# Substitutions in a minibinder against 5-carboxymethyl-2-hydroxymuconate delta-isomerase

The target was 5-carboxymethyl-2-hydroxymuconate delta-isomerase from Pseudomonadota.

Target sequence: MPHFITECTDNIRQQAQLPALFAQVSLLLAGSGLFPLGGIRSRAHWIDTWQMADGRHEYAFVHMTLKIGHGRTPDQLQPVMNDLFALIKTHFAPLMAERYLALSLAVEELPEVLNFKQNNVHALFRKD

Starting binder sequence: SKEEKKIIIEMAIEQARITIEDYDQYLEKNGGDKNSKKSKAIEEQLIGTLALLLKIILRVLAQ

The two are predicted to dock like this:
Amino acid sequence: MPHFITECTDNIRQQAQLPALFAQVSLLLAGSGLFPLGGIRSRAHWIDTWQMADGRHEYAFVHMTLKIGHGRTPDQLQPVMNDLFALIKTHFAPLMAERYLALSLAVEELPEVLNFKQNNVHALFRKD
Amino acid sequence: SKEEKKIIIEMAIEQARITIEDYDQYLEKNGGDKNSKKSKAIEEQLIGTLALLLKIILRVLAQ
């Protein structure tokens, strides 16, 4: 049940084109074979109050967090996570070319215990 | 599953179509200024996105 979470300065709300990013993230994660399609969820949180660096320019940032379930090995994850950040850089390259922008991605593993889930979307993609 | 693989491939093909259409619209809107920093970044975005989508399709087909 991956959660792809973006925290974005709201001065790039339209230029960030997050729906396109989210579609590509879903494809990468599901296409890896490690994450069932029906468990992948992405969202944006827009920041209206921030300070970055010296405050002297129209800075922007996108901090991304991917929260994933327990049980995958580093060898399984590393290639997919490398591809994820490459995807992110590719998506934001036009914006990076025209303004000051910081991108960051952190991957977090949720615990095996005290982790409760119920999701009826999975059945849509398990029909053979 | 077979259904999931089919859907992922269909989604990847649709994203490729959208990406190409977005690039075509950019070219028409901007008159073809190919030397600007933004125009070069848009071209690199197109190339990188299509390469990723193909990689995803191939990976799914190999499963």

Binding was never measured; every structure and outcome described here was computed by a predictive model.

## Arg59 to Tyr

Changing Arg59 to Tyr in the binder's second helix was predicted to diminish binding relative to the starting design. The arginine had formed a salt bridge with target Asp83. Tyrosine instead lay against target Gly31 and Ser32 and hydrogen-bonded to the Ser32 backbone, while binder Gln63 lost its hydrogen bond to the backbone of target Gly31. The new contacts apparently did not repay those losses, and the starting design remained the current lead.

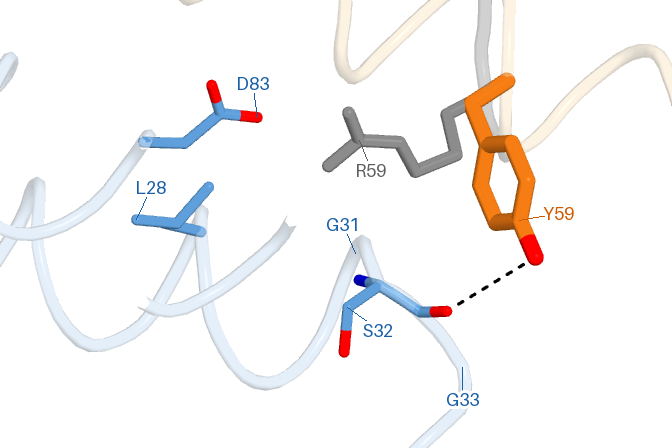
Arg59 to Tyr, with the old side chain in gray, the new one in orange and target residues, including Gly31, Ser32 and Asp83, in blue. Each close-up shows one of several predicted models, with close polar atoms joined by dashes; the text goes by what most predictions agree on, which may be fewer bonds.

## Ile8 to Val, Lys38 to Ala and Arg59 to Leu

The variant combining Ile8 to Val, Lys38 to Ala and Arg59 to Leu came out behind in the prediction. In the first helix, the smaller valine only grazed target Ala30 and Gly31, where isoleucine had rested. In the second, the salt bridges from Lys38 to target Glu98 and from Arg59 to target Asp83 disappeared. Each substitution gave up contact, so the cost could not be assigned to any one.

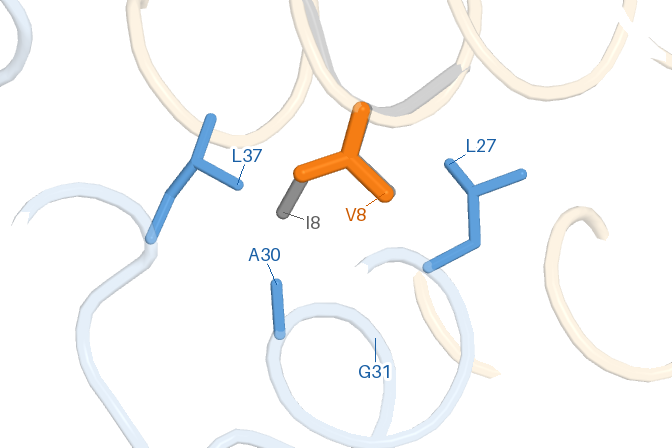
Ile8 to Val beside target Leu27, Ala30, Gly31 and Leu37.

## Lys38 to Leu

On its own, Lys38 to Leu was predicted to boost binding. Leucine, early in the second helix, gave up the salt bridge with target Glu98 but stayed against that residue and also reached target Pro94. Elsewhere, binder Ile8 lost contact with target Gly31. An exposed salt bridge often contributes little because water competes for both charges, so covering the nonpolar proline ring was plausibly the better trade. This variant became the current lead.

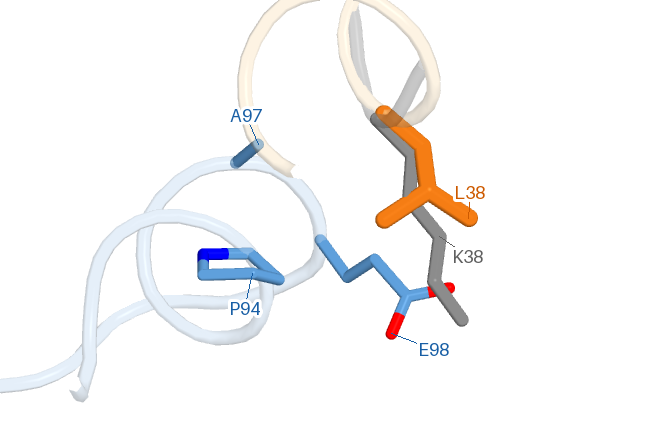
Lys38 to Leu with target Pro94, Ala97 and Glu98.

## Gln15 to Glu, Ile42 to Thr and Glu43 to Arg

Predicted affinity was essentially unchanged by Gln15 to Glu, Ile42 to Thr and Glu43 to Arg together. In the first helix, Glu15 kept the contact with target Leu27 and shifted from target Ala23 to Gln24, forming a hydrogen bond there. Thr42 retained little of isoleucine's contact with target Pro94, and position 43 had no lasting contact with either side chain. The substitutions were not carried forward.

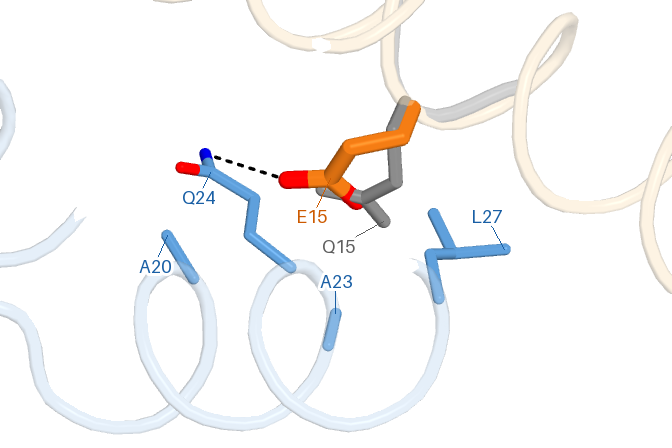
Gln15 to Glu near target Ala20, Ala23, Gln24 and Leu27.

## Glu3 to Lys, Leu53 to Glu and Ile56 to Asn

Together, Glu3 to Lys, Leu53 to Glu and Ile56 to Asn were computed to be strongly unfavorable. The binder could not be placed reliably, leaving only the old contacts as evidence. Ile56 had sat against target Leu27 and Leu28, Leu53 had brushed target Leu27, and Glu3 had skimmed the target's C-terminal end. Polar groups facing the leucines would lose water without gaining partners, a likely explanation, although none of the substitutions was tested alone.

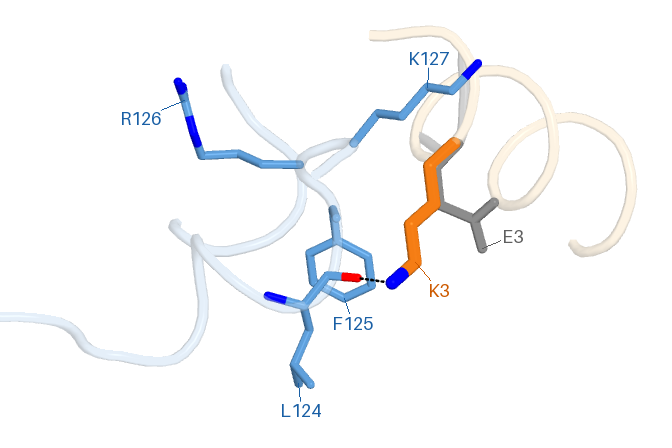
Glu3 to Lys beside target Leu124, Phe125, Arg126 and Lys127.

## Met11 to Tyr

Met11 to Tyr came out level with the current lead in the prediction and was not kept. From the first helix, methionine had spanned target Leu27 and Leu37. Tyrosine held on to target Leu27 but exchanged Leu37 for Ala23, suggesting that one nonpolar contact could stand in for another here.

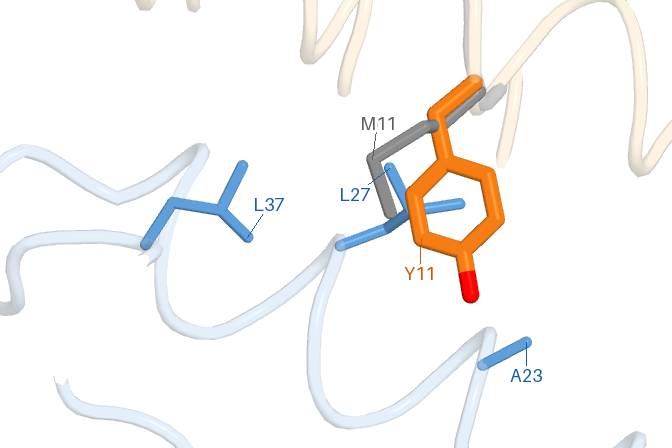
Met11 to Tyr among target Ala23, Leu27 and Leu37.

## Thr49 to Asn, Lys55 to Arg and Arg59 to Trp

Predicted affinity decreased sharply with Thr49 to Asn, Lys55 to Arg and Arg59 to Trp, all in the second helix. Position 49 stayed marginal, and Arg55 preserved lysine's salt bridge with target Asp83. Trp59 abandoned that aspartate to lie along target Gly31, Ser32 and Gly33.

Nearby, binder Ile56 lost target Leu28, and binder Val60 and Gln63 lost target Gly31. Gains at the binder's N-terminal end, Glu3 with target Phe125 and Ile7 with target Leu37, did not compensate. The bulky indole may have dislodged the end of the helix in addition to removing a charge pair.

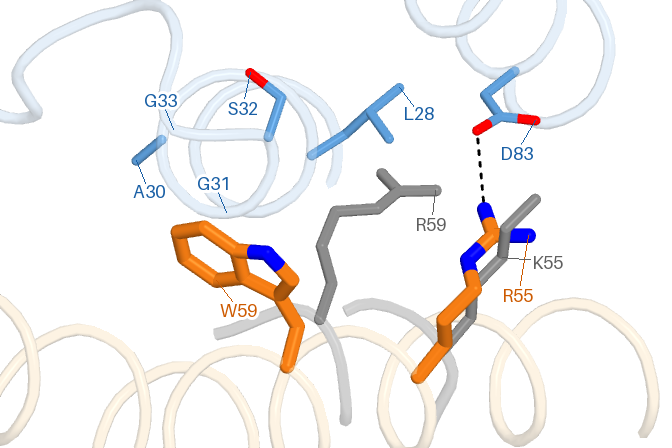
Arg59 to Trp and Lys55 to Arg near target Gly31, Ser32, Gly33 and Asp83.

## Gln15 to Glu

Tested alone, Gln15 to Glu was computed to be neutral. Glutamate again traded target Ala23 for contact and a hydrogen bond with target Gln24 while retaining Leu27, and binder Ala41 lost touch with target Ala93. The hydrogen bond may have done no more than offset the lost contacts and the cost of partly desolvating a charge. The current lead stood.

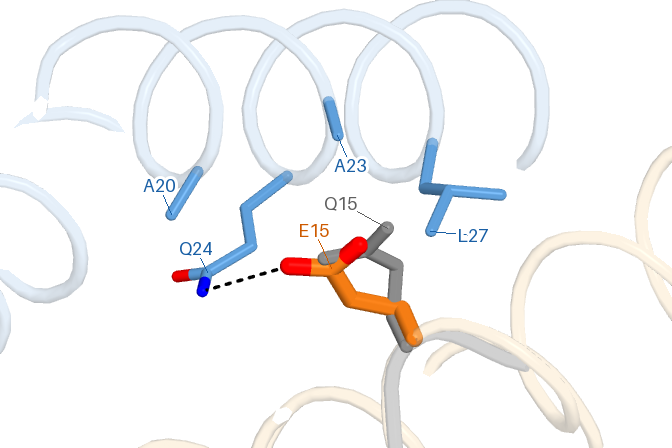
Gln15 to Glu alongside target Ala23, Gln24 and Leu27.

## Lys37 to Leu, Ile42 to Met and Ile56 to Lys

The binder substitutions Lys37 to Leu, Ile42 to Met and Ile56 to Lys were expected to reduce affinity greatly. No dependable bound arrangement emerged. In the current lead, Lys37 had met target Ala97, Ile42 target Pro94, and Ile56 target Leu27 and Leu28. A charge against those leucines was the likeliest problem, consistent with the earlier Asn56 variant, but other substitutions were present in both cases.

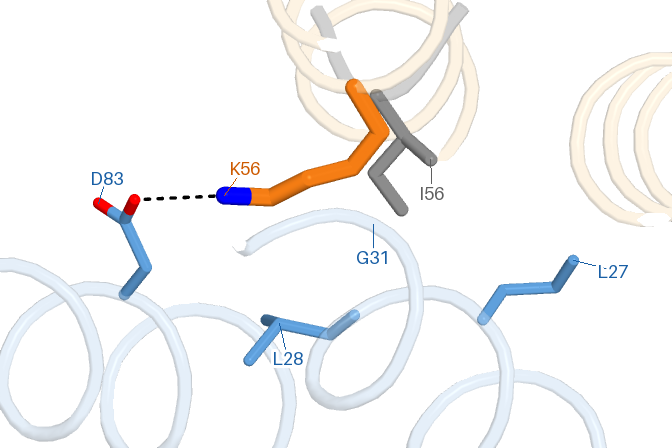
Ile56 to Lys with target Leu27, Leu28, Gly31 and Asp83.

## Gly48 to Asn, Leu52 to Trp and Val60 to Leu

A second-helix variant carrying Gly48 to Asn, Leu52 to Trp and Val60 to Leu was predicted to diminish binding. Trp52 kept leucine's contact with target Leu87 and added target Gln24 and Leu28, and binder Gln45 gained a hydrogen bond to the backbone of target Thr90. Asn48 remained peripheral, while Leu60 engaged target Gly31 less than valine had.

Binder Lys55 also lost its salt bridge with target Asp83, Ile56 lost target Leu27, and Gln15 lost target Ala23. The larger side chains may have made room for themselves at their neighbors' expense.

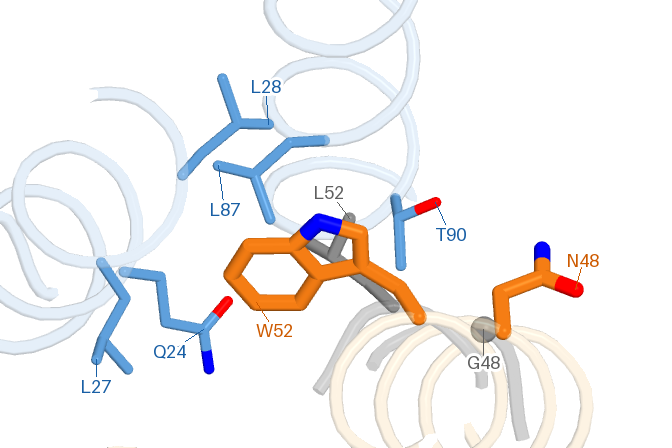
Leu52 to Trp and Gly48 to Asn near target Gln24, Leu28, Leu87 and Thr90.

## Glu4 to Ala, Met11 to Ile and Lys55 to Thr

With Glu4 to Ala, Met11 to Ile and Lys55 to Thr, predicted affinity decreased. Glu4, early in the first helix, had lain against target Leu37 and Phe125 and hydrogen-bonded to the Leu37 backbone; alanine kept only a faint contact with Phe125. Ile11 reached target Leu27 but no longer Leu37, and Thr55 lost the salt bridge to target Asp83. Binder Ala12 and Ala41 also came away from target Leu27 and Ala93, respectively. The shorter side chains seemed unable to span the interface.

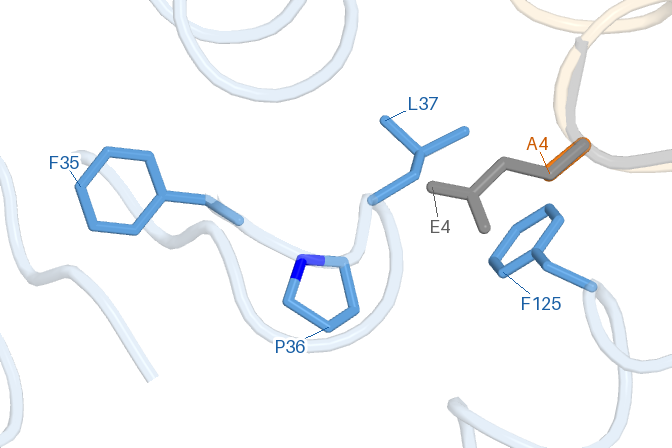
Glu4 to Ala beside target Phe35, Pro36, Leu37 and Phe125.

## Glu3 to Tyr, Gln15 to Glu and Gly48 to Asp

The combination of Glu3 to Tyr, Gln15 to Glu and Gly48 to Asp came out ahead in the prediction and became the current lead. Where Glu3 had hardly engaged the target, Tyr3 settled against target Phe125 and Lys127 and made a backbone hydrogen bond to target Asp128. An aromatic ring suits both a phenyl group and the aliphatic stem of a lysine.

Asp48 made firmer contact with target Thr90 than glycine had, and binder Gln45 gained a hydrogen bond to that threonine's backbone. Glu15 again bonded to target Gln24, and binder Ala41 lost target Ala93. Since Glu15 alone had been neutral, the gain probably involved Tyr3, Asp48 or both.

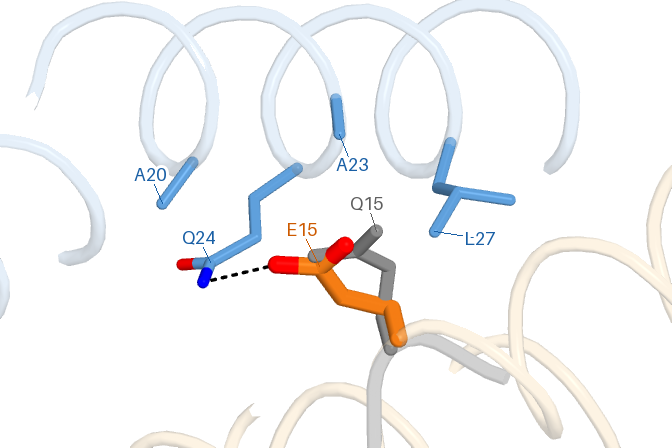
Gln15 to Glu facing target Ala20, Ala23, Gln24 and Leu27.

## Gly31 to Pro, Lys34 to Leu and Ile42 to Ala

Changing binder Gly31 to Pro, Lys34 to Leu and Ile42 to Ala was computed to be highly unfavorable. The prediction gave no trustworthy complex. Binder Gly31 and Lys34 had sat in the loop between the helices without steady target contact, while Ile42 had covered target Pro94. Contacts alone did not explain so large a drop. Proline may have distorted the turn, since it cannot adopt many conformations open to glycine.

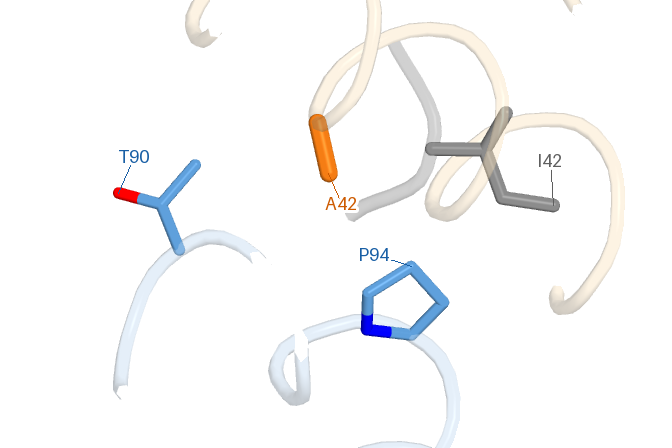
Ile42 to Ala, overlaid on the earlier design's pose, with target Thr90 and Pro94.

## Glu4 to Met, Leu38 to Gly and Lys55 to His

Glu4 to Met, Leu38 to Gly and Lys55 to His were together expected to reduce affinity. Met4 retained target Leu37 and Phe125 and added Pro36, but lacked glutamate's hydrogen bond. Gly38 no longer reached target Pro94 or Glu98, and His55 did not pair with target Asp83. Binder Ala41 picked up target Pro94, while binder Lys37 lost target Ala97. Any of these losses could have contributed, as could glycine's tendency to destabilize a helix.

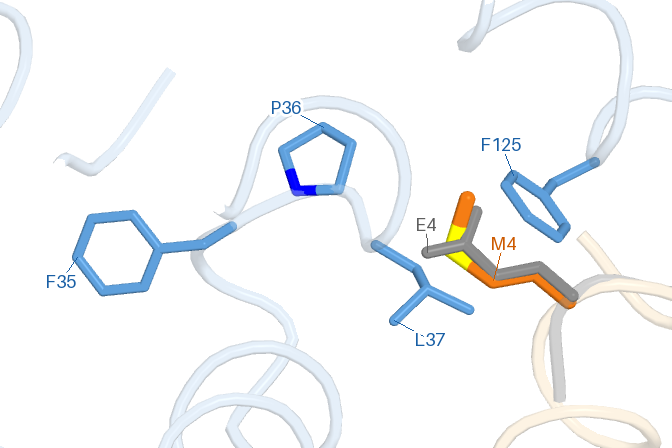
Glu4 to Met among target Phe35, Pro36, Leu37 and Phe125.

## Ile42 to Thr

By itself, Ile42 to Thr left predicted affinity about where it was and was not adopted. The smaller, more polar threonine scarcely reached target Pro94. Isoleucine's contact there appeared dispensable, perhaps because binder Leu38 and Gln45 also covered the proline.

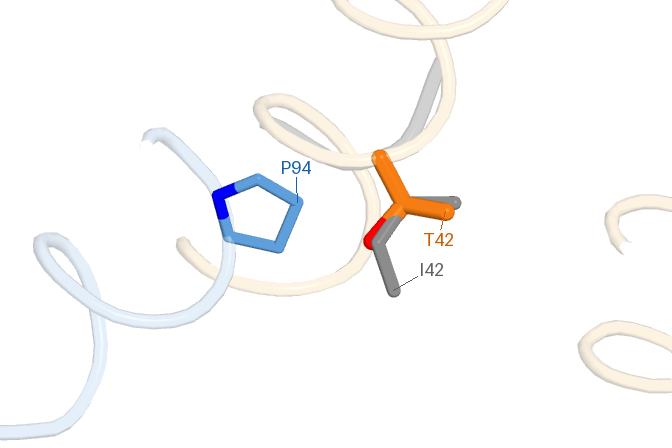
Ile42 to Thr next to target Pro94.

## Gln45 to His, Lys55 to Arg and Arg59 to Pro

The variant with Gln45 to His, Lys55 to Arg and Arg59 to Pro came out far behind in the prediction. Midway along the second helix, Gln45 had hydrogen-bonded to the backbones of target Thr90 and His91; histidine kept only the Thr90 bond, though it touched target His91 and Pro94. Arg55 maintained the salt bridge with target Asp83, but Pro59 had no stable contact, and binder Val60 and Gln63 released target Gly31. Proline plausibly disrupted the end of the helix, outweighing a new contact between binder Tyr3 and target Leu124.

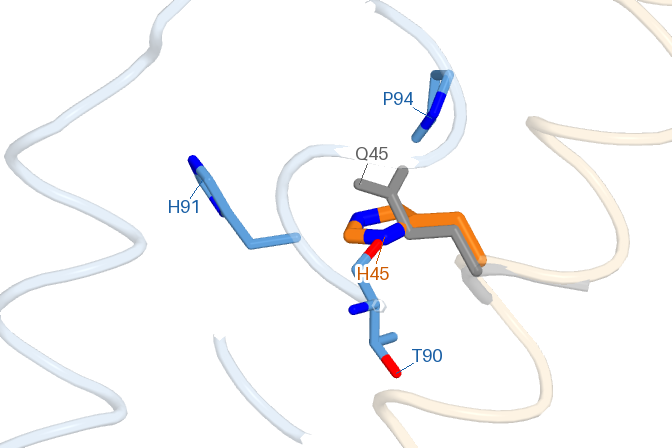
Gln45 to His with target Thr90, His91 and Pro94.

## Glu4 to Tyr, Glu15 to Asp and Asp48 to Tyr

Substituting Glu4 to Tyr, Glu15 to Asp and Asp48 to Tyr was predicted to diminish binding severely. Tyr4 and Asp15 preserved their predecessors' contacts, and Tyr48 extended from target Thr90 to Ala86 and Leu87. Binder Ala41 gained target Ala93 and Pro94, and Ile8 moved from target Ala30 to Leu37. Binder Ser1 lost its hydrogen bond to the backbone of target Phe125, and Ile56 lost target Leu28. These mixed changes did not account for the size of the drop.

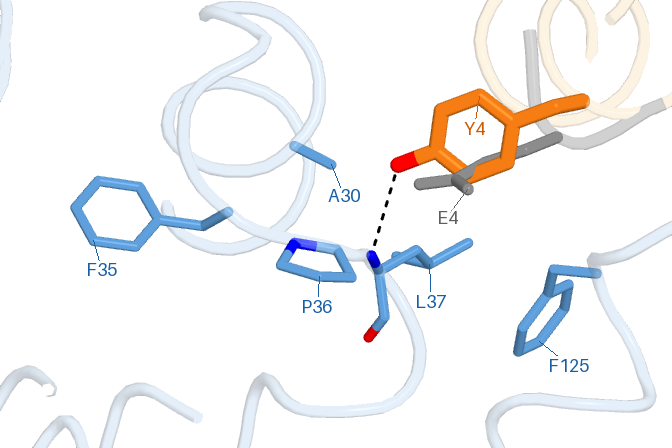
Glu4 to Tyr near target Ala30, Pro36, Leu37 and Phe125.

## The design with Glu3 to Tyr, Gln15 to Glu, Lys38 to Leu and Gly48 to Asp

The best design overall carried these four substitutions. It came out ahead of the starting design in the prediction, with a confidently modelled interface.

Final binder sequence: SKYEKKIIIEMAIEEARITIEDYDQYLEKNGGDKNSKLSKAIEEQLIDTLALLLKIILRVLAQ

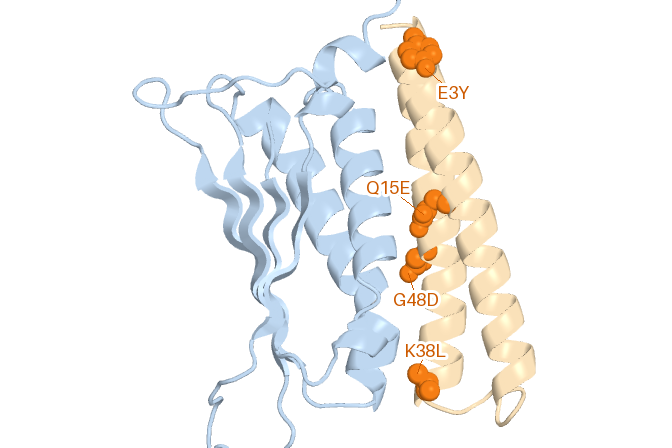
The final complex, with the target in pale blue, the binder in pale orange and side chains that differ from the start as orange spheres.

## What the predictions favored

The predictions favored nonpolar binder side chains over target Leu27, Leu28, Leu37 and Leu87: Ile56, Leu52, and methionine or tyrosine at position 11. Beside that patch, they favored the long, positive Lys55 and Arg59 pairing with target Asp83. Every variant that lost either salt bridge fell behind, although only position 59 was changed alone.

At target Pro94, leucine was preferred to lysine at binder position 38, with binder Gln45 hydrogen-bonding to the nearby backbone. Around target Phe125, the best design placed an aromatic Tyr3 next to Glu4, which bonded to the backbone of target Leu37. Tyr3 and the compact Asp48, against target Thr90, were supported only in combination. Binder position 15 accepted glutamine or glutamate, and position 42 isoleucine or threonine.

Mostly on the evidence of combined substitutions, the predictions argued against polar residues at binder position 56, bulky aromatics at 48, 52 or 59, proline in the connecting loop or second helix, and short side chains at 4, 38 or 55. Added contacts were a poor guide when established ones near target Leu28, Gly31 and Asp83 were lost in return.